# Minibinder changes at the interface with a DUF4406 domain-containing protein

The target was a DUF4406 domain-containing protein from uncultured Selenomonas sp.

Target sequence: MKKYYLSHPYTGNETENIASARRKKVMIQASCTDALVINPLDFFLGIDEVLTHAEVMEKAIFLLKDCDAMILCAGWQDSKGCQEEDVYAKENGIGVIPFSKWDMGACS

Starting binder sequence: SIYEAFGQVARDLKGEIDKLEKKLNKHPDQKELRFTFDNVIVPNHALLGEVLAEGIRTGDDREAVKKFIAIYDEVDDNMSKILKRIKKLEQ

All structures and effects described here were predicted by computation, and none was measured.

## Binder helices 1 to 3 and the target's R23, M27 and F99

In silico, the binder change K22->R left affinity for the target about where it was. Neither lysine nor arginine kept up a contact with the target from this helix 1 position, and the starting design was retained.

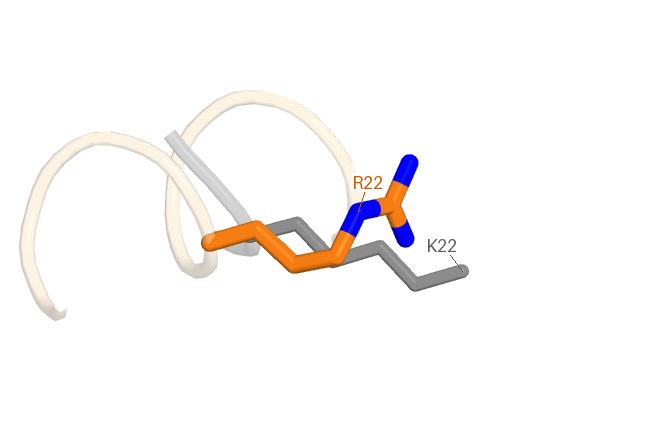
Binder change K22->R, with no target residue near enough to draw; in close-ups, old side chains are gray, new ones orange and target residues blue. The close-ups each come from a single predicted structure, whose polar contacts are dashed; the description keeps to bonds found in a majority of the models.

The G49->N mutant was predicted to bind far less strongly than the starting design. G49, in helix 2, had just grazed target R23 and M27, and with asparagine the complex could not be modeled reliably. There may have been no room for a side chain, and the glycine stayed.

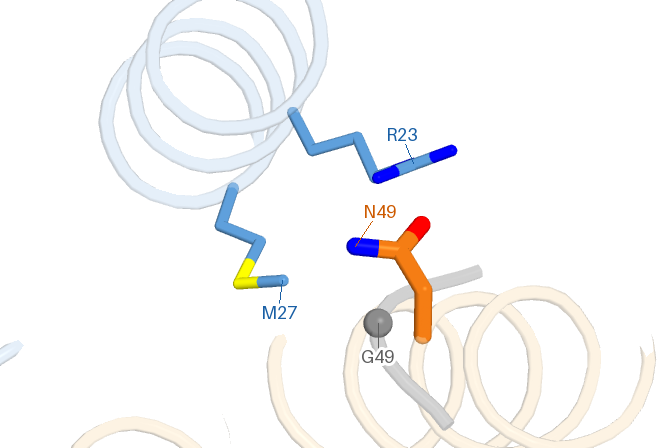
Binder change G49->N beside target R23 and M27.

The modeled complex suggested that I69->V made little difference to binding. In helix 3, isoleucine had rested against target S100 and W102, whereas valine met F99 and S100, and binder R62 gained a salt bridge to target D103. The smaller hydrophobic residue seemed an adequate substitute but was not kept.

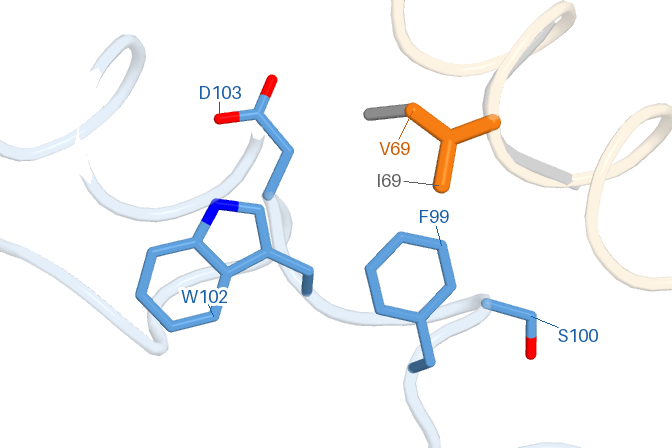
Binder change I69->V with target F99, S100, W102 and D103.

In silico, D73->P sharply lowered affinity. The aspartate had lain against target F99 and S100, while the proline mutant had no dependable binding arrangement. Proline lacks the backbone NH that helical hydrogen bonding requires, so it may have distorted the middle of helix 3. It was discarded.

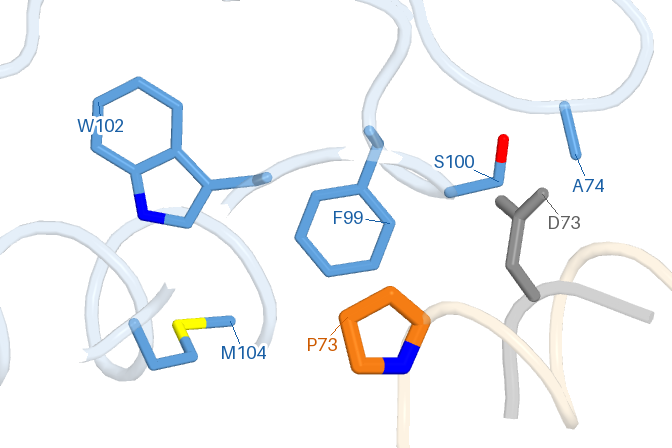
Binder change D73->P near target A74, F99, S100, W102 and M104.

The mutant combining D76->E and S80->T appeared, in the prediction, to bind less strongly than the starting design. Glutamate preserved the salt bridge to target K24 and added a hydrogen bond to S20, but gave up contact with A74. Threonine, like serine, only brushed target G75, and binder D73 lost touch with target F99. Extra bulk at either position may have disturbed the fit of helix 3, and neither change was kept.

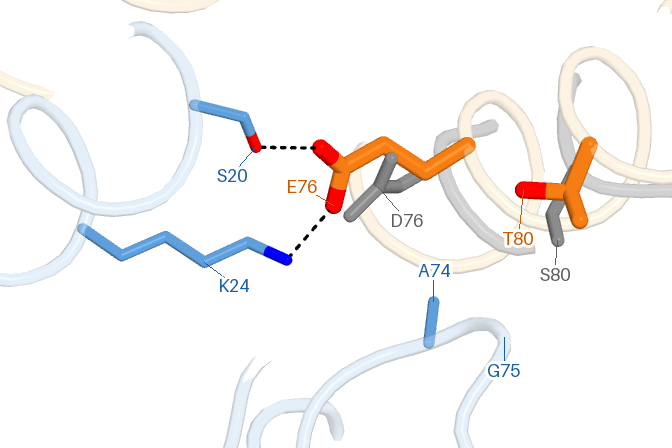
Binder changes D76->E and S80->T with target S20, K24, A74 and G75.

The modeled complex suggested that A46->E greatly loosened binding. Glutamate in helix 2 pressed against target R23, which alanine had scarcely reached, but formed no salt bridge. Binder Y72 gained a hydrogen bond to the same arginine, and binder K87 came against target G12. These added contacts did not explain the loss, and the mutant was dropped.

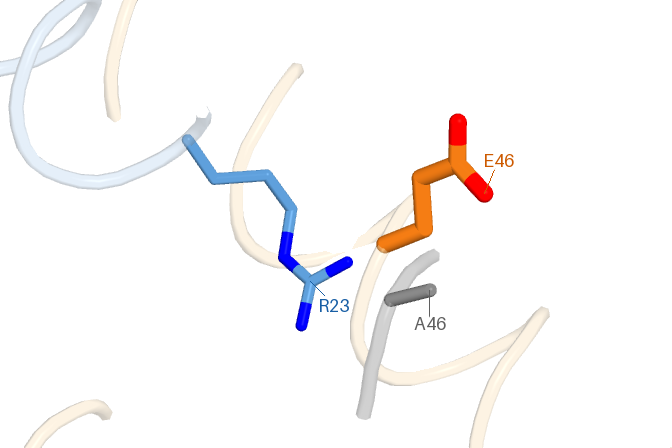
Binder change A46->E beside target R23.

In silico, A5->T together with A53->L raised affinity. Position 5 had no lasting target contact with either residue. Leucine in helix 2 covered target V26 and M27, where alanine had only skimmed M27. Binder Y72 also gained a hydrogen bond to target R23, while binder I69 left target S100. Better burial of the hydrophobic patch was a plausible cause, although the changes were not separated. This became the best design so far.

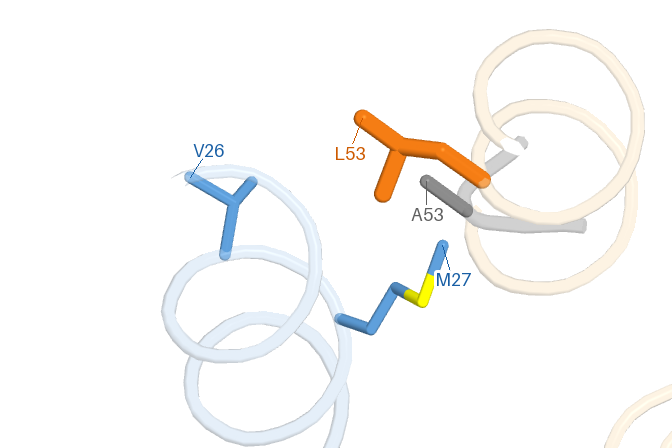
Binder change A53->L with target V26 and M27.

## Helix 3 and its neighboring positions

The mutant carrying I69->V, D73->E and L83->A was predicted to bind about as strongly as the best design so far. Valine kept target F99 and M104 and added S100. The longer acid at position 73 reached a salt bridge with target K24 and a hydrogen bond to the A74 backbone. However, alanine gave up most of leucine's contact with target N13, and binder K66 lost a salt bridge to target D103. Gains and losses may have canceled, and the changes were not adopted.

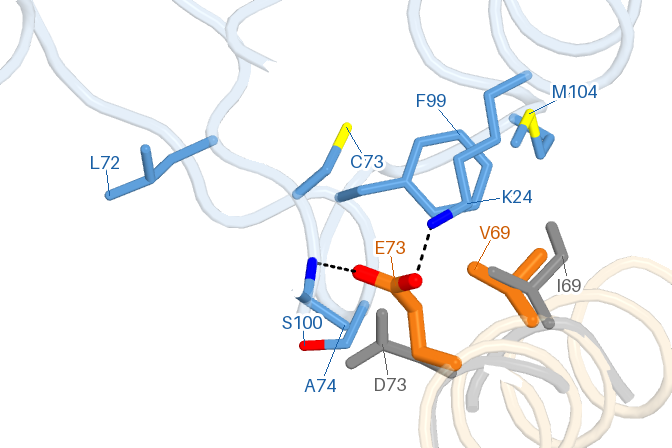
Binder changes D73->E and I69->V with target residues including K24, A74, F99, S100 and M104.

The modeled complex suggested that L52->V, I56->M and I69->Y together loosened binding. Positions 52 and 56 both lost their hold on target M27, while tyrosine wedged among target M27, I28, F99 and W102 and hydrogen-bonded to the backbone of the first two. The binder shifted, withdrawing helix 2 and bringing I2, T5 and F6 of helix 1 onto target S31, A30 and M27. The new contacts apparently did not repay those lost, and the mutant was set aside.

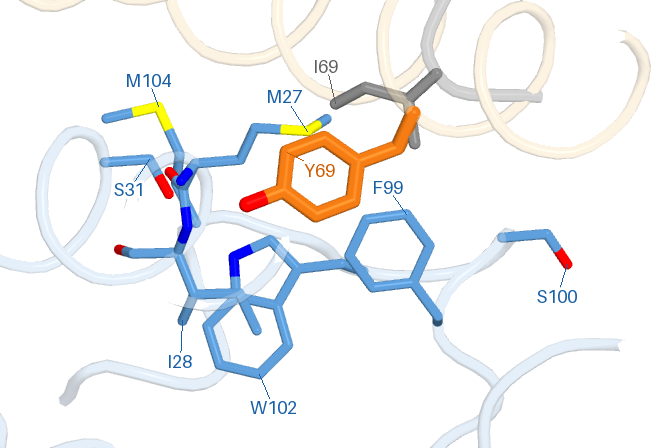
Binder change I69->Y among target M27, I28, S31, F99, S100, W102 and M104.

In silico, S80->G raised affinity by a large margin. Serine had lightly touched target G75, whereas glycine lay near N13. The binder again shifted: its I2, T5 and F6 engaged target S31, A30 and M27, while V42, L52 and L53 of helix 2 lost contacts with target E16, M27 and V26. Since a similar shift had accompanied a loss in the preceding mutant, recruiting helix 1 was evidently not enough in itself. Removing the side chain may also have let helix 3 settle closer to the target's loops. This became the best design so far.

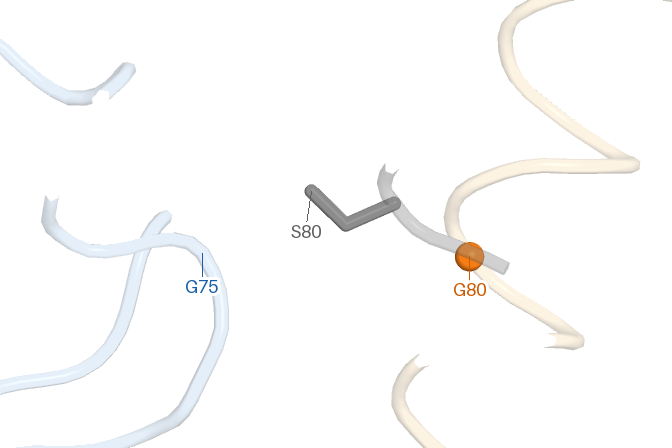
Binder change S80->G beside target G75.

The mutant with R62->N and D73->Y was predicted to bind less strongly than the best design so far. Asparagine still touched target M104 but lost arginine's salt bridge to D103 and its contact with G105. Tyrosine lay against target A74 and S100 rather than F99 and S100. Binder I69, D76 and K87 also lost interactions with target M27, S20 and E16, respectively, suggesting that helix 3 was less well seated along its length. Neither change was kept.

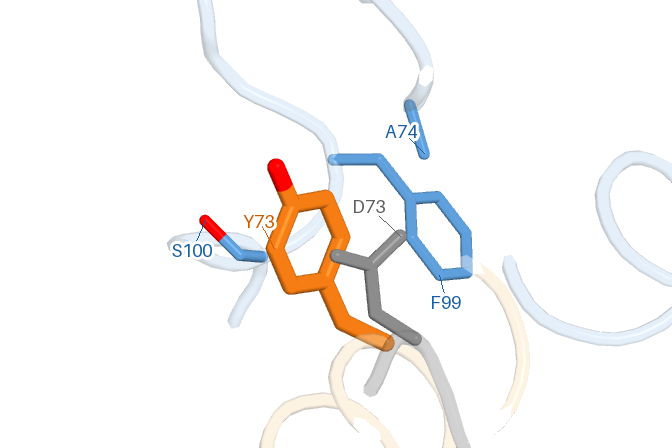
Binder change D73->Y with target A74, F99 and S100.

## The binder's outer surface and the target's M27 and M104

The modeled complex suggested that Q8->R left binding essentially unchanged. Neither residue at this helix 1 position held a contact with the target, so the added charge had no evident partner. The best design so far stayed the same.

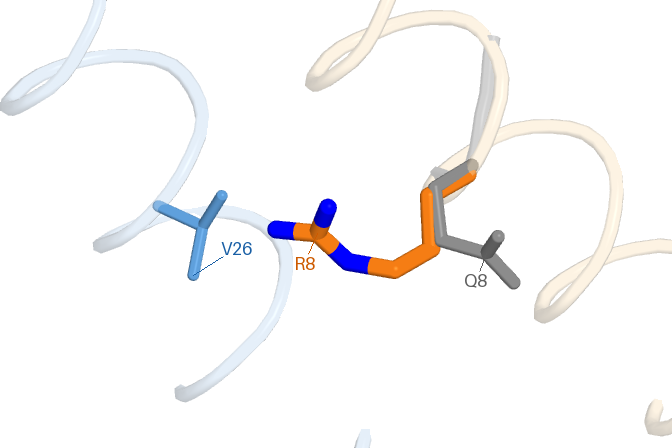
Binder change Q8->R near target V26.

In silico, V40->Q had little effect on affinity. This helix 2 position stayed clear of the target whether hydrophobic or polar, and valine was retained.

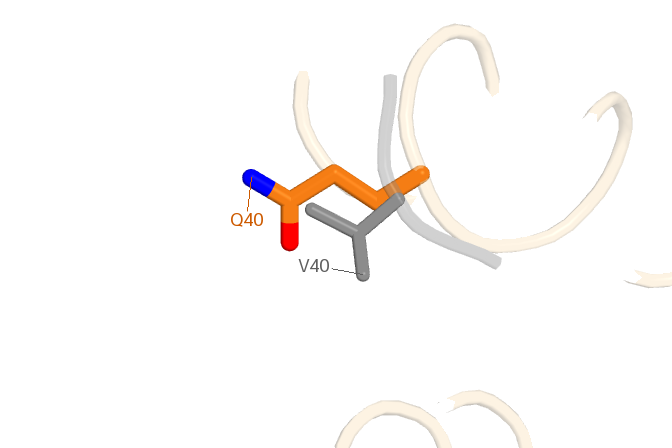
Binder change V40->Q, with no target residue near enough to draw.

The mutant combining F6->Y, R62->Q and K66->P appeared to bind about as strongly in the prediction as the best design so far. Tyrosine kept the ring against target M27 and added a hydrogen bond to its backbone. Glutamine retained target M104 but lost the D103 salt bridge, while proline lay against D103 in place of lysine's faint contact with W102. Binder D61 and V65 gained contacts with target M104 and S31. The salt bridge thus seemed replaceable, and proline was tolerated early in helix 3, but the changes were not carried forward.

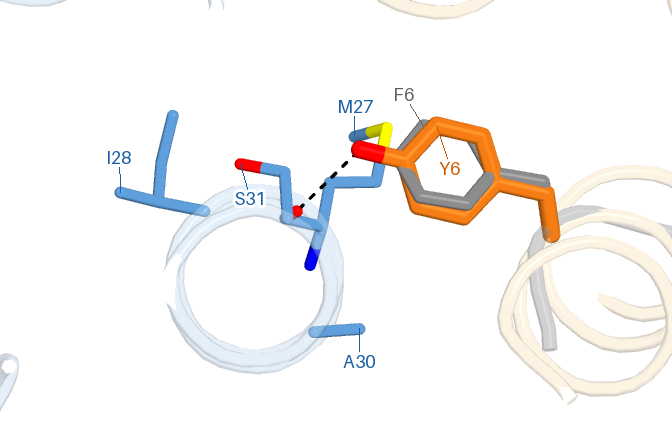
Binder change F6->Y with target M27, I28, A30 and S31.

## Helix 1 and the contacts with the target's loops

The modeled complex suggested that Q8->R, D12->E and D77->F together tightened binding. R8 again had no steady partner, and either acid at position 12 only grazed target R23. Phenylalanine in helix 3 spread over target A74 and G75, where aspartate had met A74 alone. A flat ring suits such a loop of small residues and was the likeliest contributor, though it was not tested alone. All three changes entered the best design so far.

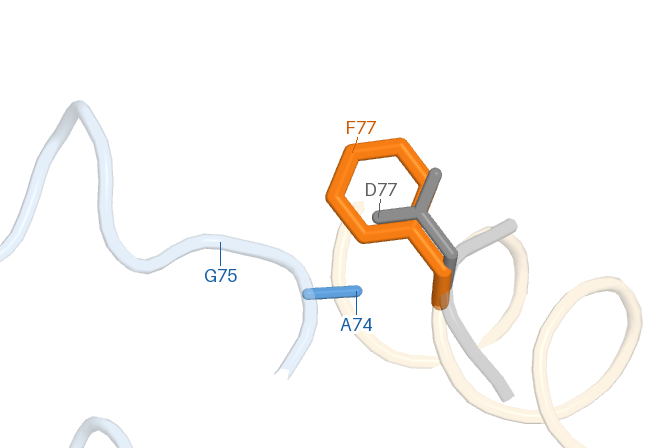
Binder change D77->F with target A74 and G75.

In silico, the combined binder changes T5->V, E12->G and K87->H lowered affinity. Valine met target A30 as threonine had, and position 12 remained marginal to target R23. Histidine kept a hydrogen bond to target N13 but lost lysine's bond to the target G12 backbone and its salt bridge with target E16. The shorter, mostly uncharged side chain may have been responsible, although glycine could also have destabilized helix 1. The mutant was not kept.

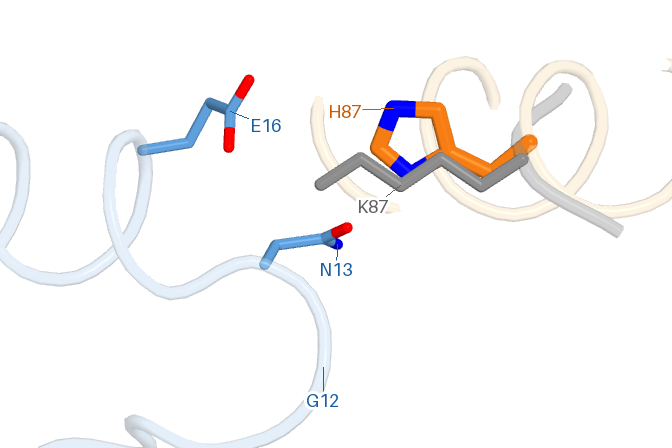
Binder change K87->H with target G12, N13 and E16.

The mutant with F6->V and R62->Q was predicted to bind less strongly than the best design so far. Valine hardly reached target M27, and binder I69 also lost that methionine. Glutamine replaced the salt bridge to target D103 with a hydrogen bond. Because R62->Q had been tolerated in a mutant with tyrosine at position 6, loss of the aromatic ring was the more probable cause. Both changes were dropped.

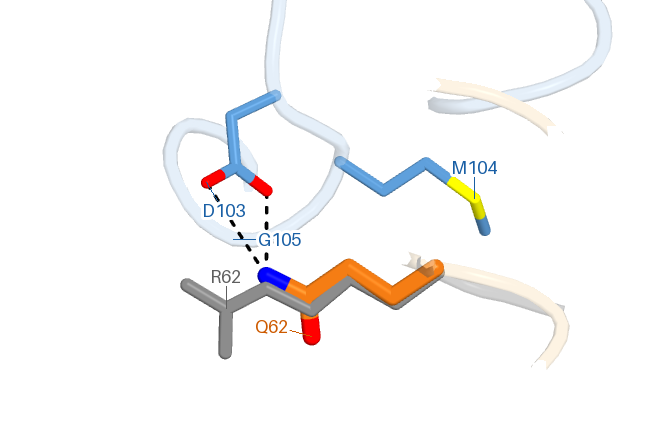
Binder change R62->Q with target D103, M104 and G105.

The modeled complex suggested that the binder changes E16->D and F77->D together loosened binding. Position 16 lost its slight contact with target R23, and D77 kept target A74 but not G75. The binder shifted back, with helix 1 releasing target M27, A30 and S31 and helix 2 returning to V26 and M27. An earlier design had engaged helix 1 while carrying D77, so losing the ring could not by itself explain the shift. Neither change was adopted.

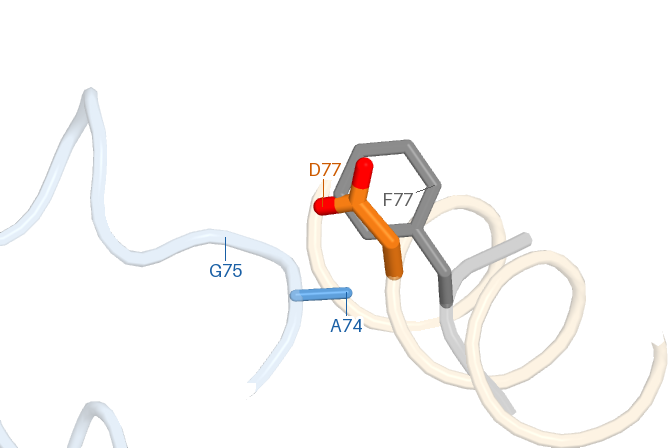
Binder change F77->D with target A74 and G75.

## The complete interface

The best design overall carried A5->T, Q8->R, D12->E, A53->L, D77->F and S80->G. It was predicted to bind far more strongly than the starting design, through a confidently modeled interface formed by helices 1 and 3.

Final binder sequence: SIYETFGRVARELKGEIDKLEKKLNKHPDQKELRFTFDNVIVPNHALLGEVLLEGIRTGDDREAVKKFIAIYDEVDFNMGKILKRIKKLEQ

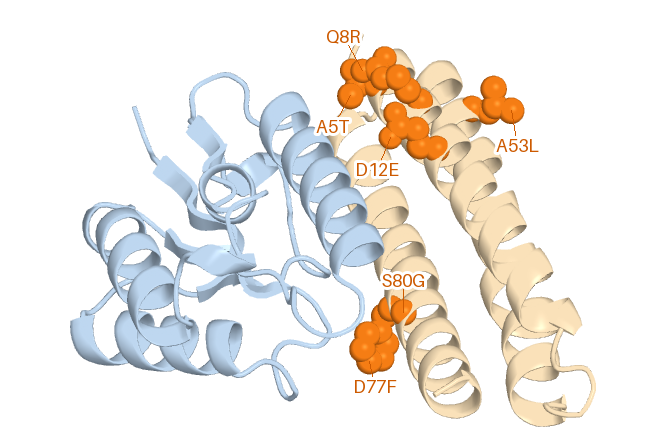
The final complex, with the target pale blue, the binder pale orange and side chains that differ from the start shown as orange spheres.

The predictions favored hydrophobic cover around target M27, supplied by binder F6, V9, F68, I69 and Y72, with an aromatic ring preferred at position 6. Binder I2 and T5 extended this cover to target A30, and I2 and V65 to M104. A medium-sized aliphatic residue suited position 69, which also faced target F99 and W102, with D73 alongside. Against the target's loops, the predictions favored phenylalanine at position 77 and, most clearly, glycine at position 80, whose backbone hydrogen-bonded to target N13 in the final model.

Polar partners completed the favored interface: binder Y72 with target R23, binder D76 with target S20 and K24, and binder K23 and K87 with target E16. The long, charged K87 also reached target G12 and N13. The salt bridge from binder R62 to target D103 seemed less essential, and the substitutions at binder positions 8, 22 and 40 mattered little.

In the starting arrangement, the predictions argued strongly against proline at binder position 73, asparagine at 49 and glutamate at 46. With less certainty, because they came with other changes, they also disfavored tyrosine at 69 or 73, valine at 6, histidine at 87, and larger side chains at 76 and 80.